Mutating a minibinder against a DUF386 domain-containing protein from Cohnella

Target sequence: MIFGDTGMTKTGEFGALHPVLRDALLRLERTDLKGMEPGKYEWDGDRLFLLVQESVTAPKTAKKPESHRRYVDIQLLIEGEEWIGYARKSVSHLSCEDELDAKDYALYEDPEDEIGLILRPGKFAIFFPDELHRPCVCLEAPVRIKKAVVKIDLILLEKE

Starting binder: LIDRVAAQPSQEAEWDAMNEVVAELKRILRAKGITTKDGVSAYLSREYPEYPLKVDVVTDRVLQ

Every structure and binding effect described here is a computational prediction, not a measurement.

Round 1. The binder gets methionine in place of Leu1, which has no steady target contact, and serine in place of Glu12 in helix 2. Glu12 touches target His68 and Tyr105 and pairs with Lys151, but sits near acidic Glu66 and Asp73. Predicted binding is stronger, and this becomes the working design. Ser12 hydrogen-bonds to target Glu66, and binder Asp16 gains a salt bridge to target Lys103. Relief of charge repulsion probably helps, though neither mutation is tested alone.

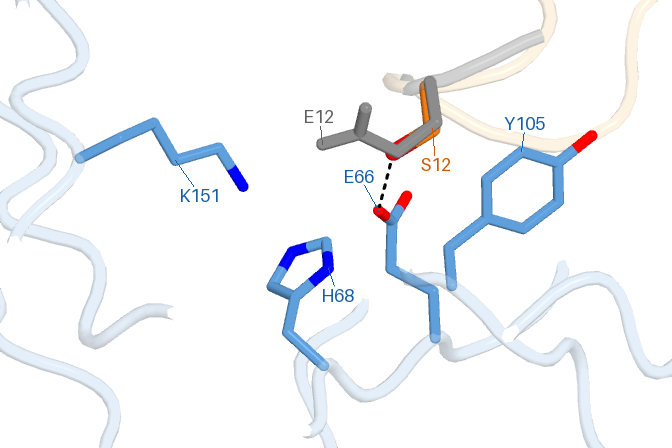
Serine (orange) in place of Glu12 (gray), with target Glu66, His68, Tyr105 and Lys151 in blue. Each close-up shows one of several predicted models, with close polar atoms joined by dashes; some don't hold up in repeat predictions, and the text doesn't count them.

Round 2. Lysine goes in place of Ala13, which grazes target Tyr105, and tryptophan in place of Lys54, which rests on target Val56 from helix 4. With this pair, the binder is expected to fall far short of the working design. No reliable pose emerges, so contacts cannot explain why.

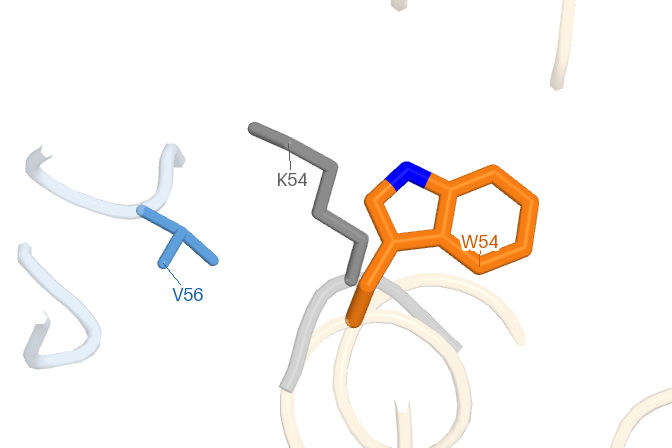
Tryptophan in place of Lys54 beside target Val56, overlaid on the earlier pose.

Round 3. Tryptophan in place of Lys54, the neighbor of target Val56, now comes with aspartate in place of binder Gly39, off the interface in helix 3. Modelled binding deteriorates sharply. The binder cannot be placed confidently, and either mutation could be responsible.

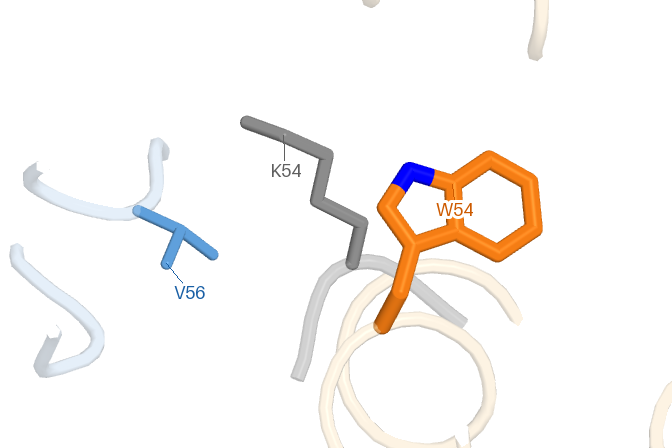
Target Val56 and tryptophan in place of Lys54, overlaid on the earlier pose.

Round 4. The mutations are alanine in place of Asp16, glutamine in place of Val57 and phenylalanine in place of Gln64. On the target, Asp16 pairs with Lys103, Val57 lies against Glu54 and Arg144, and Gln64 touches Glu37. Predicted binding is far weaker, with no dependable pose. Losing the salt bridge may contribute.

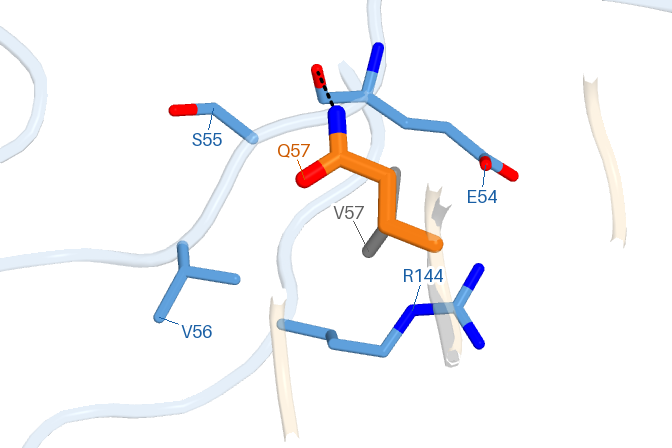
Glutamine in place of Val57, with target Glu54, Ser55, Val56 and Arg144.

Round 5. This round tries leucine in place of Ser12, arginine in place of Met18 and phenylalanine in place of Lys54. The old residues respectively hydrogen-bond to target Glu66, brush Glu54 and lean on Val56. The variant is predicted to underperform badly. Its placement is uncertain, but leucine cannot supply serine's side-chain hydrogen bond, a plausible cost.

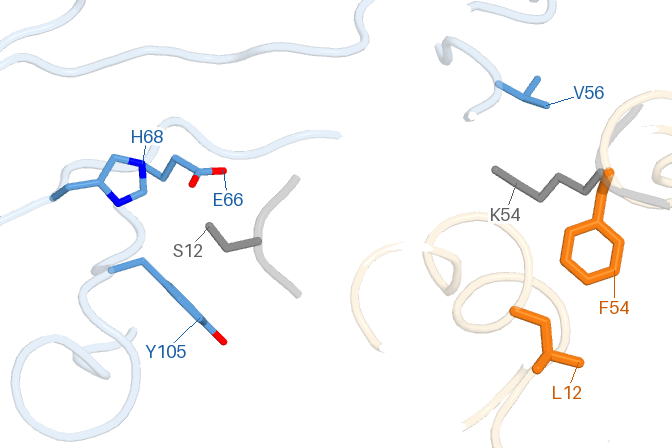
Leucine in place of Ser12 and phenylalanine in place of Lys54, overlaid on the earlier pose near target Val56, Glu66 and Tyr105.

Round 6. Phenylalanine goes in place of Gln8, a loop residue with a backbone hydrogen bond to target Lys63, and alanine in place of Glu14, which bonds to target Ser55 and pairs with Lys63. Computed binding drops steeply. Phe8 only skims Lys63, Ala14 makes no steady contact, and binder Asp16 loses its salt bridge. Dismantling this polar network is the likely cause.

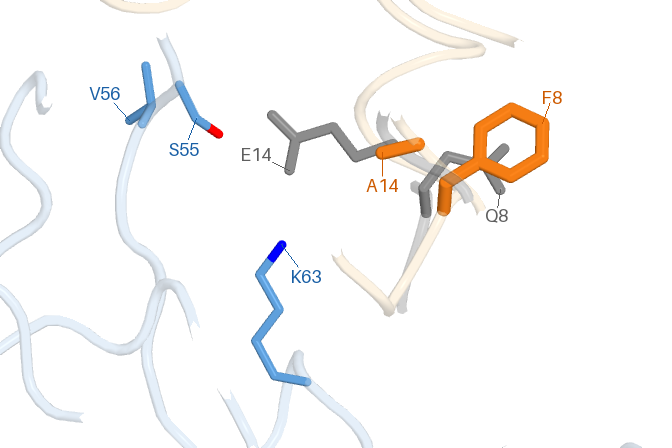
Phenylalanine in place of Gln8 and alanine in place of Glu14, with target Ser55, Val56 and Lys63.

Round 7. Serine goes in place of Thr35, in a loop off the interface, and glutamate in place of Asp56, which just reaches target Arg144. Predicted binding is much weaker than in the working design. Both mutations are conservative, and without a trustworthy pose the loss is unexplained.

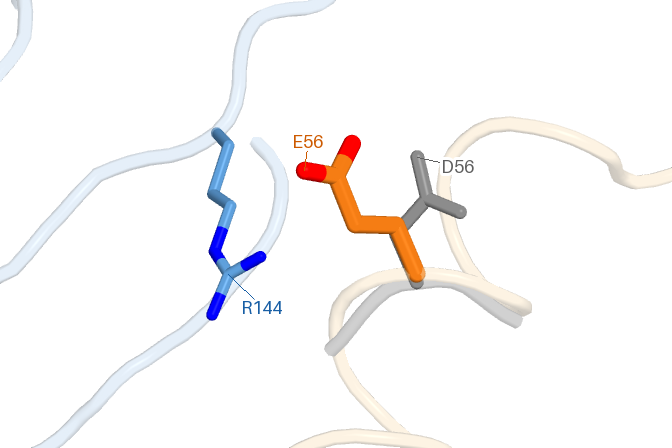
Glutamate in place of Asp56 near target Arg144, overlaid on the earlier pose.

Round 8. The binder takes aspartate in place of Glu14, isoleucine in place of Asp16 and arginine in place of Gln64. The old acids pair with target Lys63 and Lys103, while Gln64 touches target Glu37. This combination is expected to underperform. Arg64 forms salt bridges to target Glu37 and Glu54 but approaches positive Arg144. Both lysine pairings and binder Ser12's backbone hydrogen bond disappear, apparently outweighing the gain.

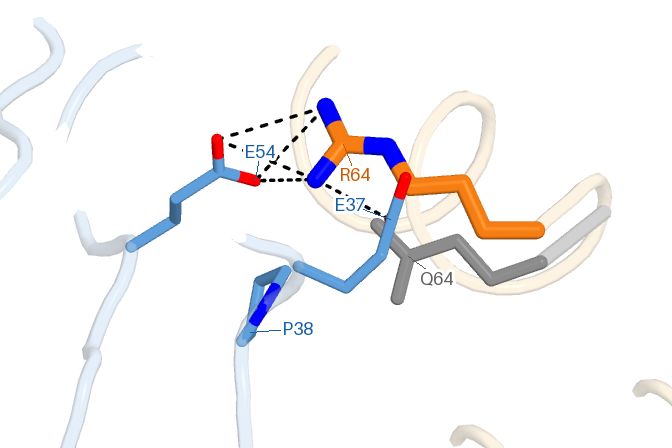
Arginine in place of Gln64, with target Glu37, Pro38 and Glu54.

Round 9. Next come glutamine in place of Pro9, isoleucine in place of Ala13 and phenylalanine in place of Trp15. On the target, Pro9 bonds backbone to backbone with Lys64, Ala13 grazes Tyr105, and Trp15 covers Gly39, Leu51 and Gln53. Modelled binding deteriorates greatly, leaving the pose unresolved. The smaller ring may underfill Trp15's site.

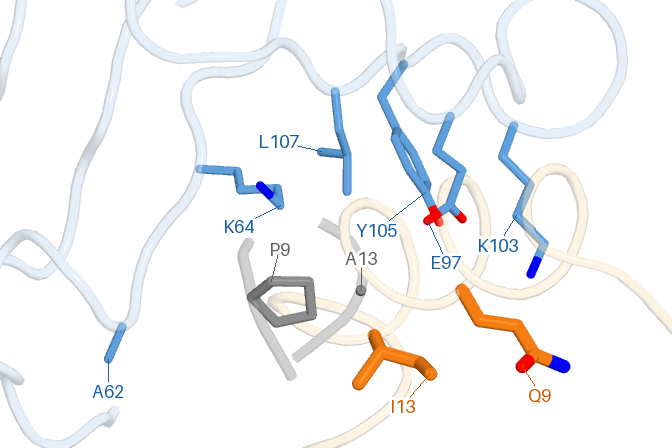
Glutamine in place of Pro9 and isoleucine in place of Ala13, overlaid on the earlier pose near target Lys64 and Tyr105.

Round 10. Glutamate goes in place of Asp16, the partner of target Lys103, and lysine in place of Leu53, which nestles against target Val56 and Pro142. Predicted binding is far weaker. There is no reliable pose, but a charge would probably suit that nonpolar patch poorly.

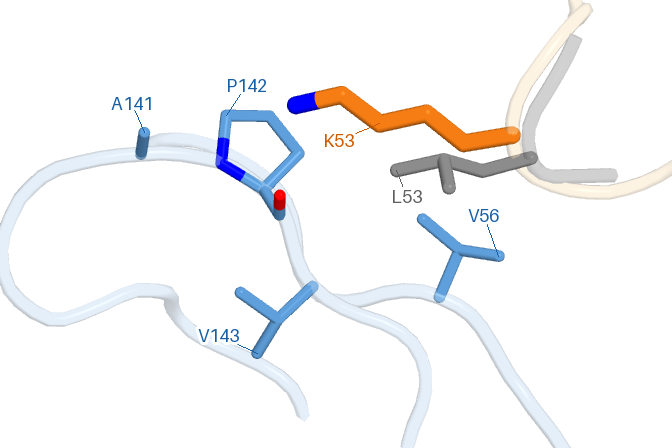
Lysine in place of Leu53, overlaid on the earlier pose near target Val56, Pro142 and Val143.

Round 11. The mutations are glutamine in place of Asp16, which pairs with target Lys103, and alanine in place of Asp56, which brushes target Arg144. The binder is expected to trail the working design by a wide margin. Its position is unclear, though removing acids near positive target residues may hurt.

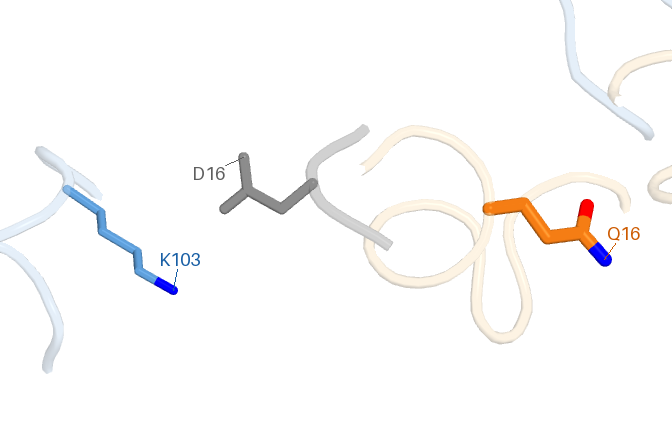
Glutamine in place of Asp16 near target Lys103, overlaid on the earlier pose.

Round 12. This round combines glutamate in place of Asp3, glycine in place of Pro9 and tryptophan in place of Lys54. Asp3, in helix 1, has no steady contact, while Pro9 meets target Lys64 and Lys54 meets target Val56. Predicted binding improves greatly, and all three mutations enter the working design. Gly9 keeps the backbone bond, and Trp54 spreads over target Ser55 and Val56. Binder Glu14 adds a hydrogen bond to target Gln53 and binder Leu53 reaches target Val143, although Ser12 loses its backbone bond. Since Trp54 also appears in rounds 2 and 3, its value seems to depend on context; perhaps a more flexible loop lets the ring settle.

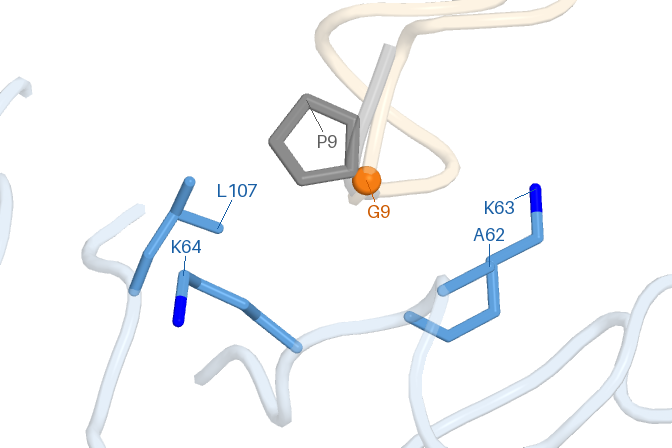
Glycine in place of Pro9, with target Ala62, Lys63, Lys64 and Leu107.

Round 13. The binder gets lysine in place of Ala13, glutamate in place of Asp56 and methionine in place of Leu63. Ala13 and Asp56 lightly touch target Tyr105 and Arg144 respectively, and Leu63 has no steady partner. Predicted binding is about as strong as in the working design, which stays unchanged. Lys13 pairs with target Glu97 and Glu56 with target Arg144, but these salt bridges may barely repay the cost of shedding water.

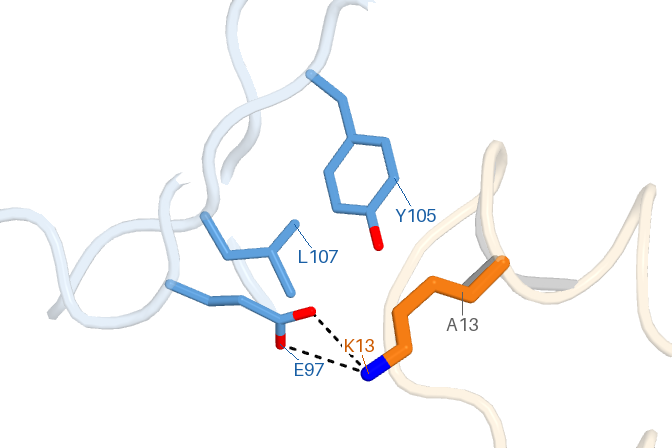
Lysine in place of Ala13, with target Glu97, Tyr105 and Leu107.

Round 14. Histidine goes in place of Gln11, glycine in place of Asp60 and lysine in place of Arg61. On the target, Gln11 hydrogen-bonds to Gln53, Gln75 and Glu66, Asp60 pairs with Arg144, and Arg61 rests on Pro38. The variant is predicted to underperform severely and has no settled pose. Histidine may disrupt the hydrogen bonds, and glycine may loosen helix 4.

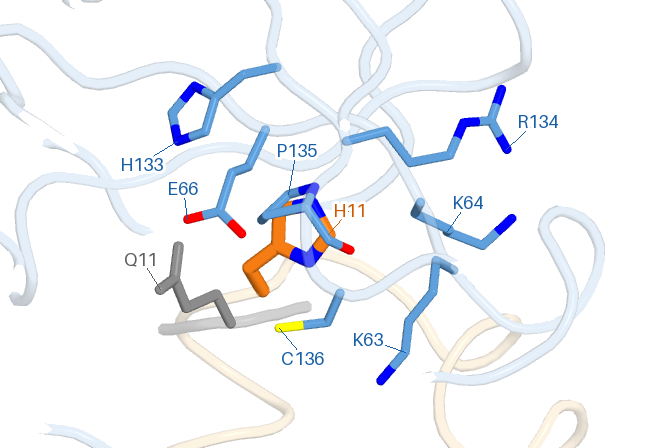
Histidine in place of Gln11, overlaid on the earlier pose near target Glu66, His133 and Pro135.

Round 15. Phenylalanine goes in place of both Leu53 and Trp54, which together cover target Ser55, Val56, Pro142 and Val143. Computed binding falls sharply. No convincing pose results, but this patch may need a particular shape as well as hydrophobicity.

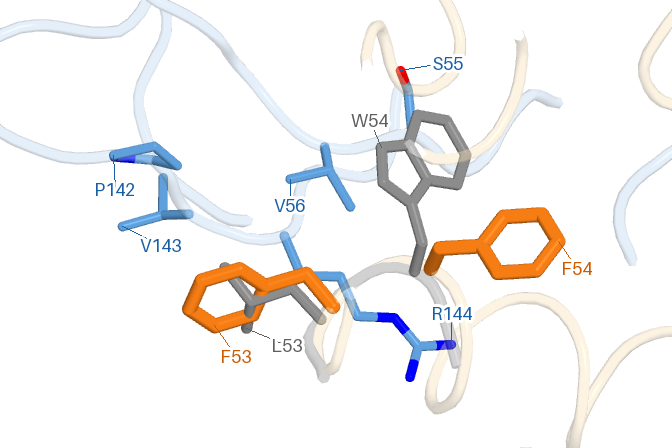
Phenylalanine in place of Leu53 and Trp54, overlaid on the earlier pose near target Ser55, Val56, Pro142 and Val143.

Round 16. The mutations are arginine in place of Gln8, leucine in place of Gly9 and tryptophan in place of Asp56. The loop pair makes backbone bonds to target Lys63 and Lys64, and Asp56 skims target Arg144. Predicted binding is far weaker, with the placement uncertain. Extra bulk and positive charge beside those lysines could be responsible.

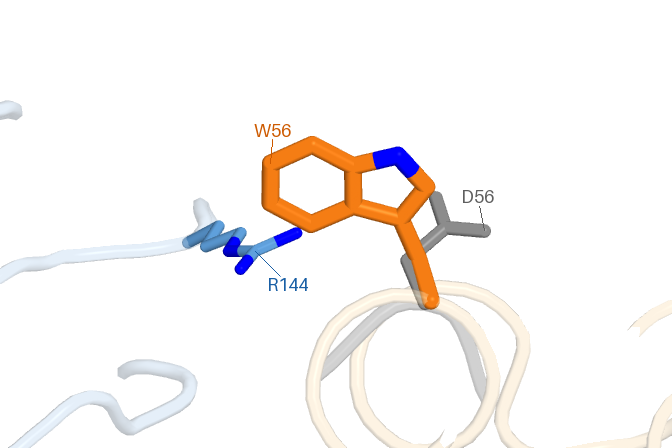
Tryptophan in place of Asp56 near target Arg144, overlaid on the earlier pose.

Round 17. Threonine goes in place of Ser10, tyrosine in place of Glu14 and glycine in place of Asp56. On the target, Ser10 touches Leu107, Glu14 engages Gln53, Ser55 and Lys63, and Asp56 grazes Arg144. The binder is expected to lag far behind the working design. Thr10 keeps its contact, Gly56 makes a backbone bond to target Arg144, and Tyr14 lies on target Ser55 and bonds to the Glu54 backbone. These probably cannot replace Glu14's salt bridge and hydrogen bonds.

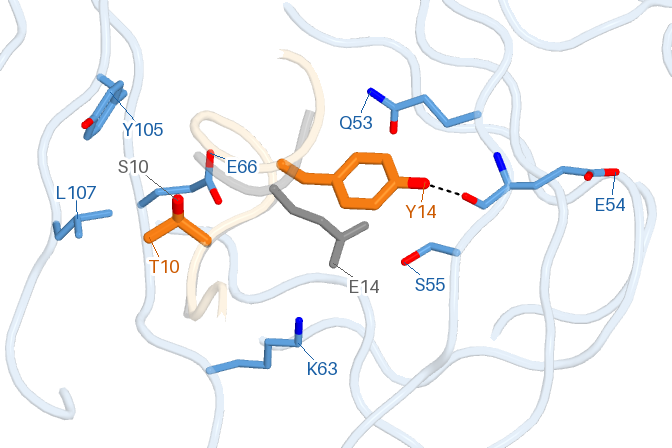
Tyrosine in place of Glu14 and threonine in place of Ser10, with target Gln53, Glu54, Ser55, Lys63 and Leu107.

The best design comes from round 12 and is predicted to bind far better than the start. It carries Met1, Glu3, Gly9, Ser12 and Trp54.

Final sequence: MIERVAAQGSQSAEWDAMNEVVAELKRILRAKGITTKDGVSAYLSREYPEYPLWVDVVTDRVLQ

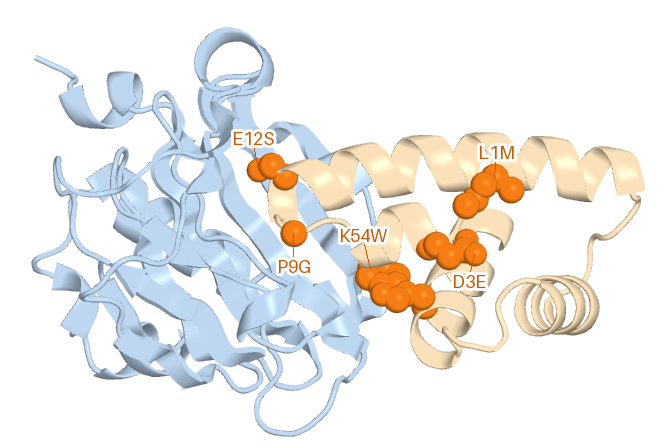
The final complex, with the target pale blue, the binder pale orange and side chains that differ from the start as orange spheres.

The predictions favor a binder loop at positions 8 and 9 that makes backbone bonds to target Lys63 and Lys64. In helix 2, they favor Gln11 for hydrogen bonding, a small neutral residue at 12 beside target Glu66, and Trp15's broad ring over target Gly39 and Leu51. Binder Glu14 and Asp16 supply the acids for target Lys63 and Lys103.

In helix 4, the preferred arrangement has Leu53 and Trp54 around target Val56, with Val57 and Asp60 against target Arg144. The predictions argue against losing the helix 2 acids, crowding the loop, or putting a charge at position 53, and extra peripheral salt bridges bring no clear gain. Because every round combines mutations, these preferences for individual positions remain inferences.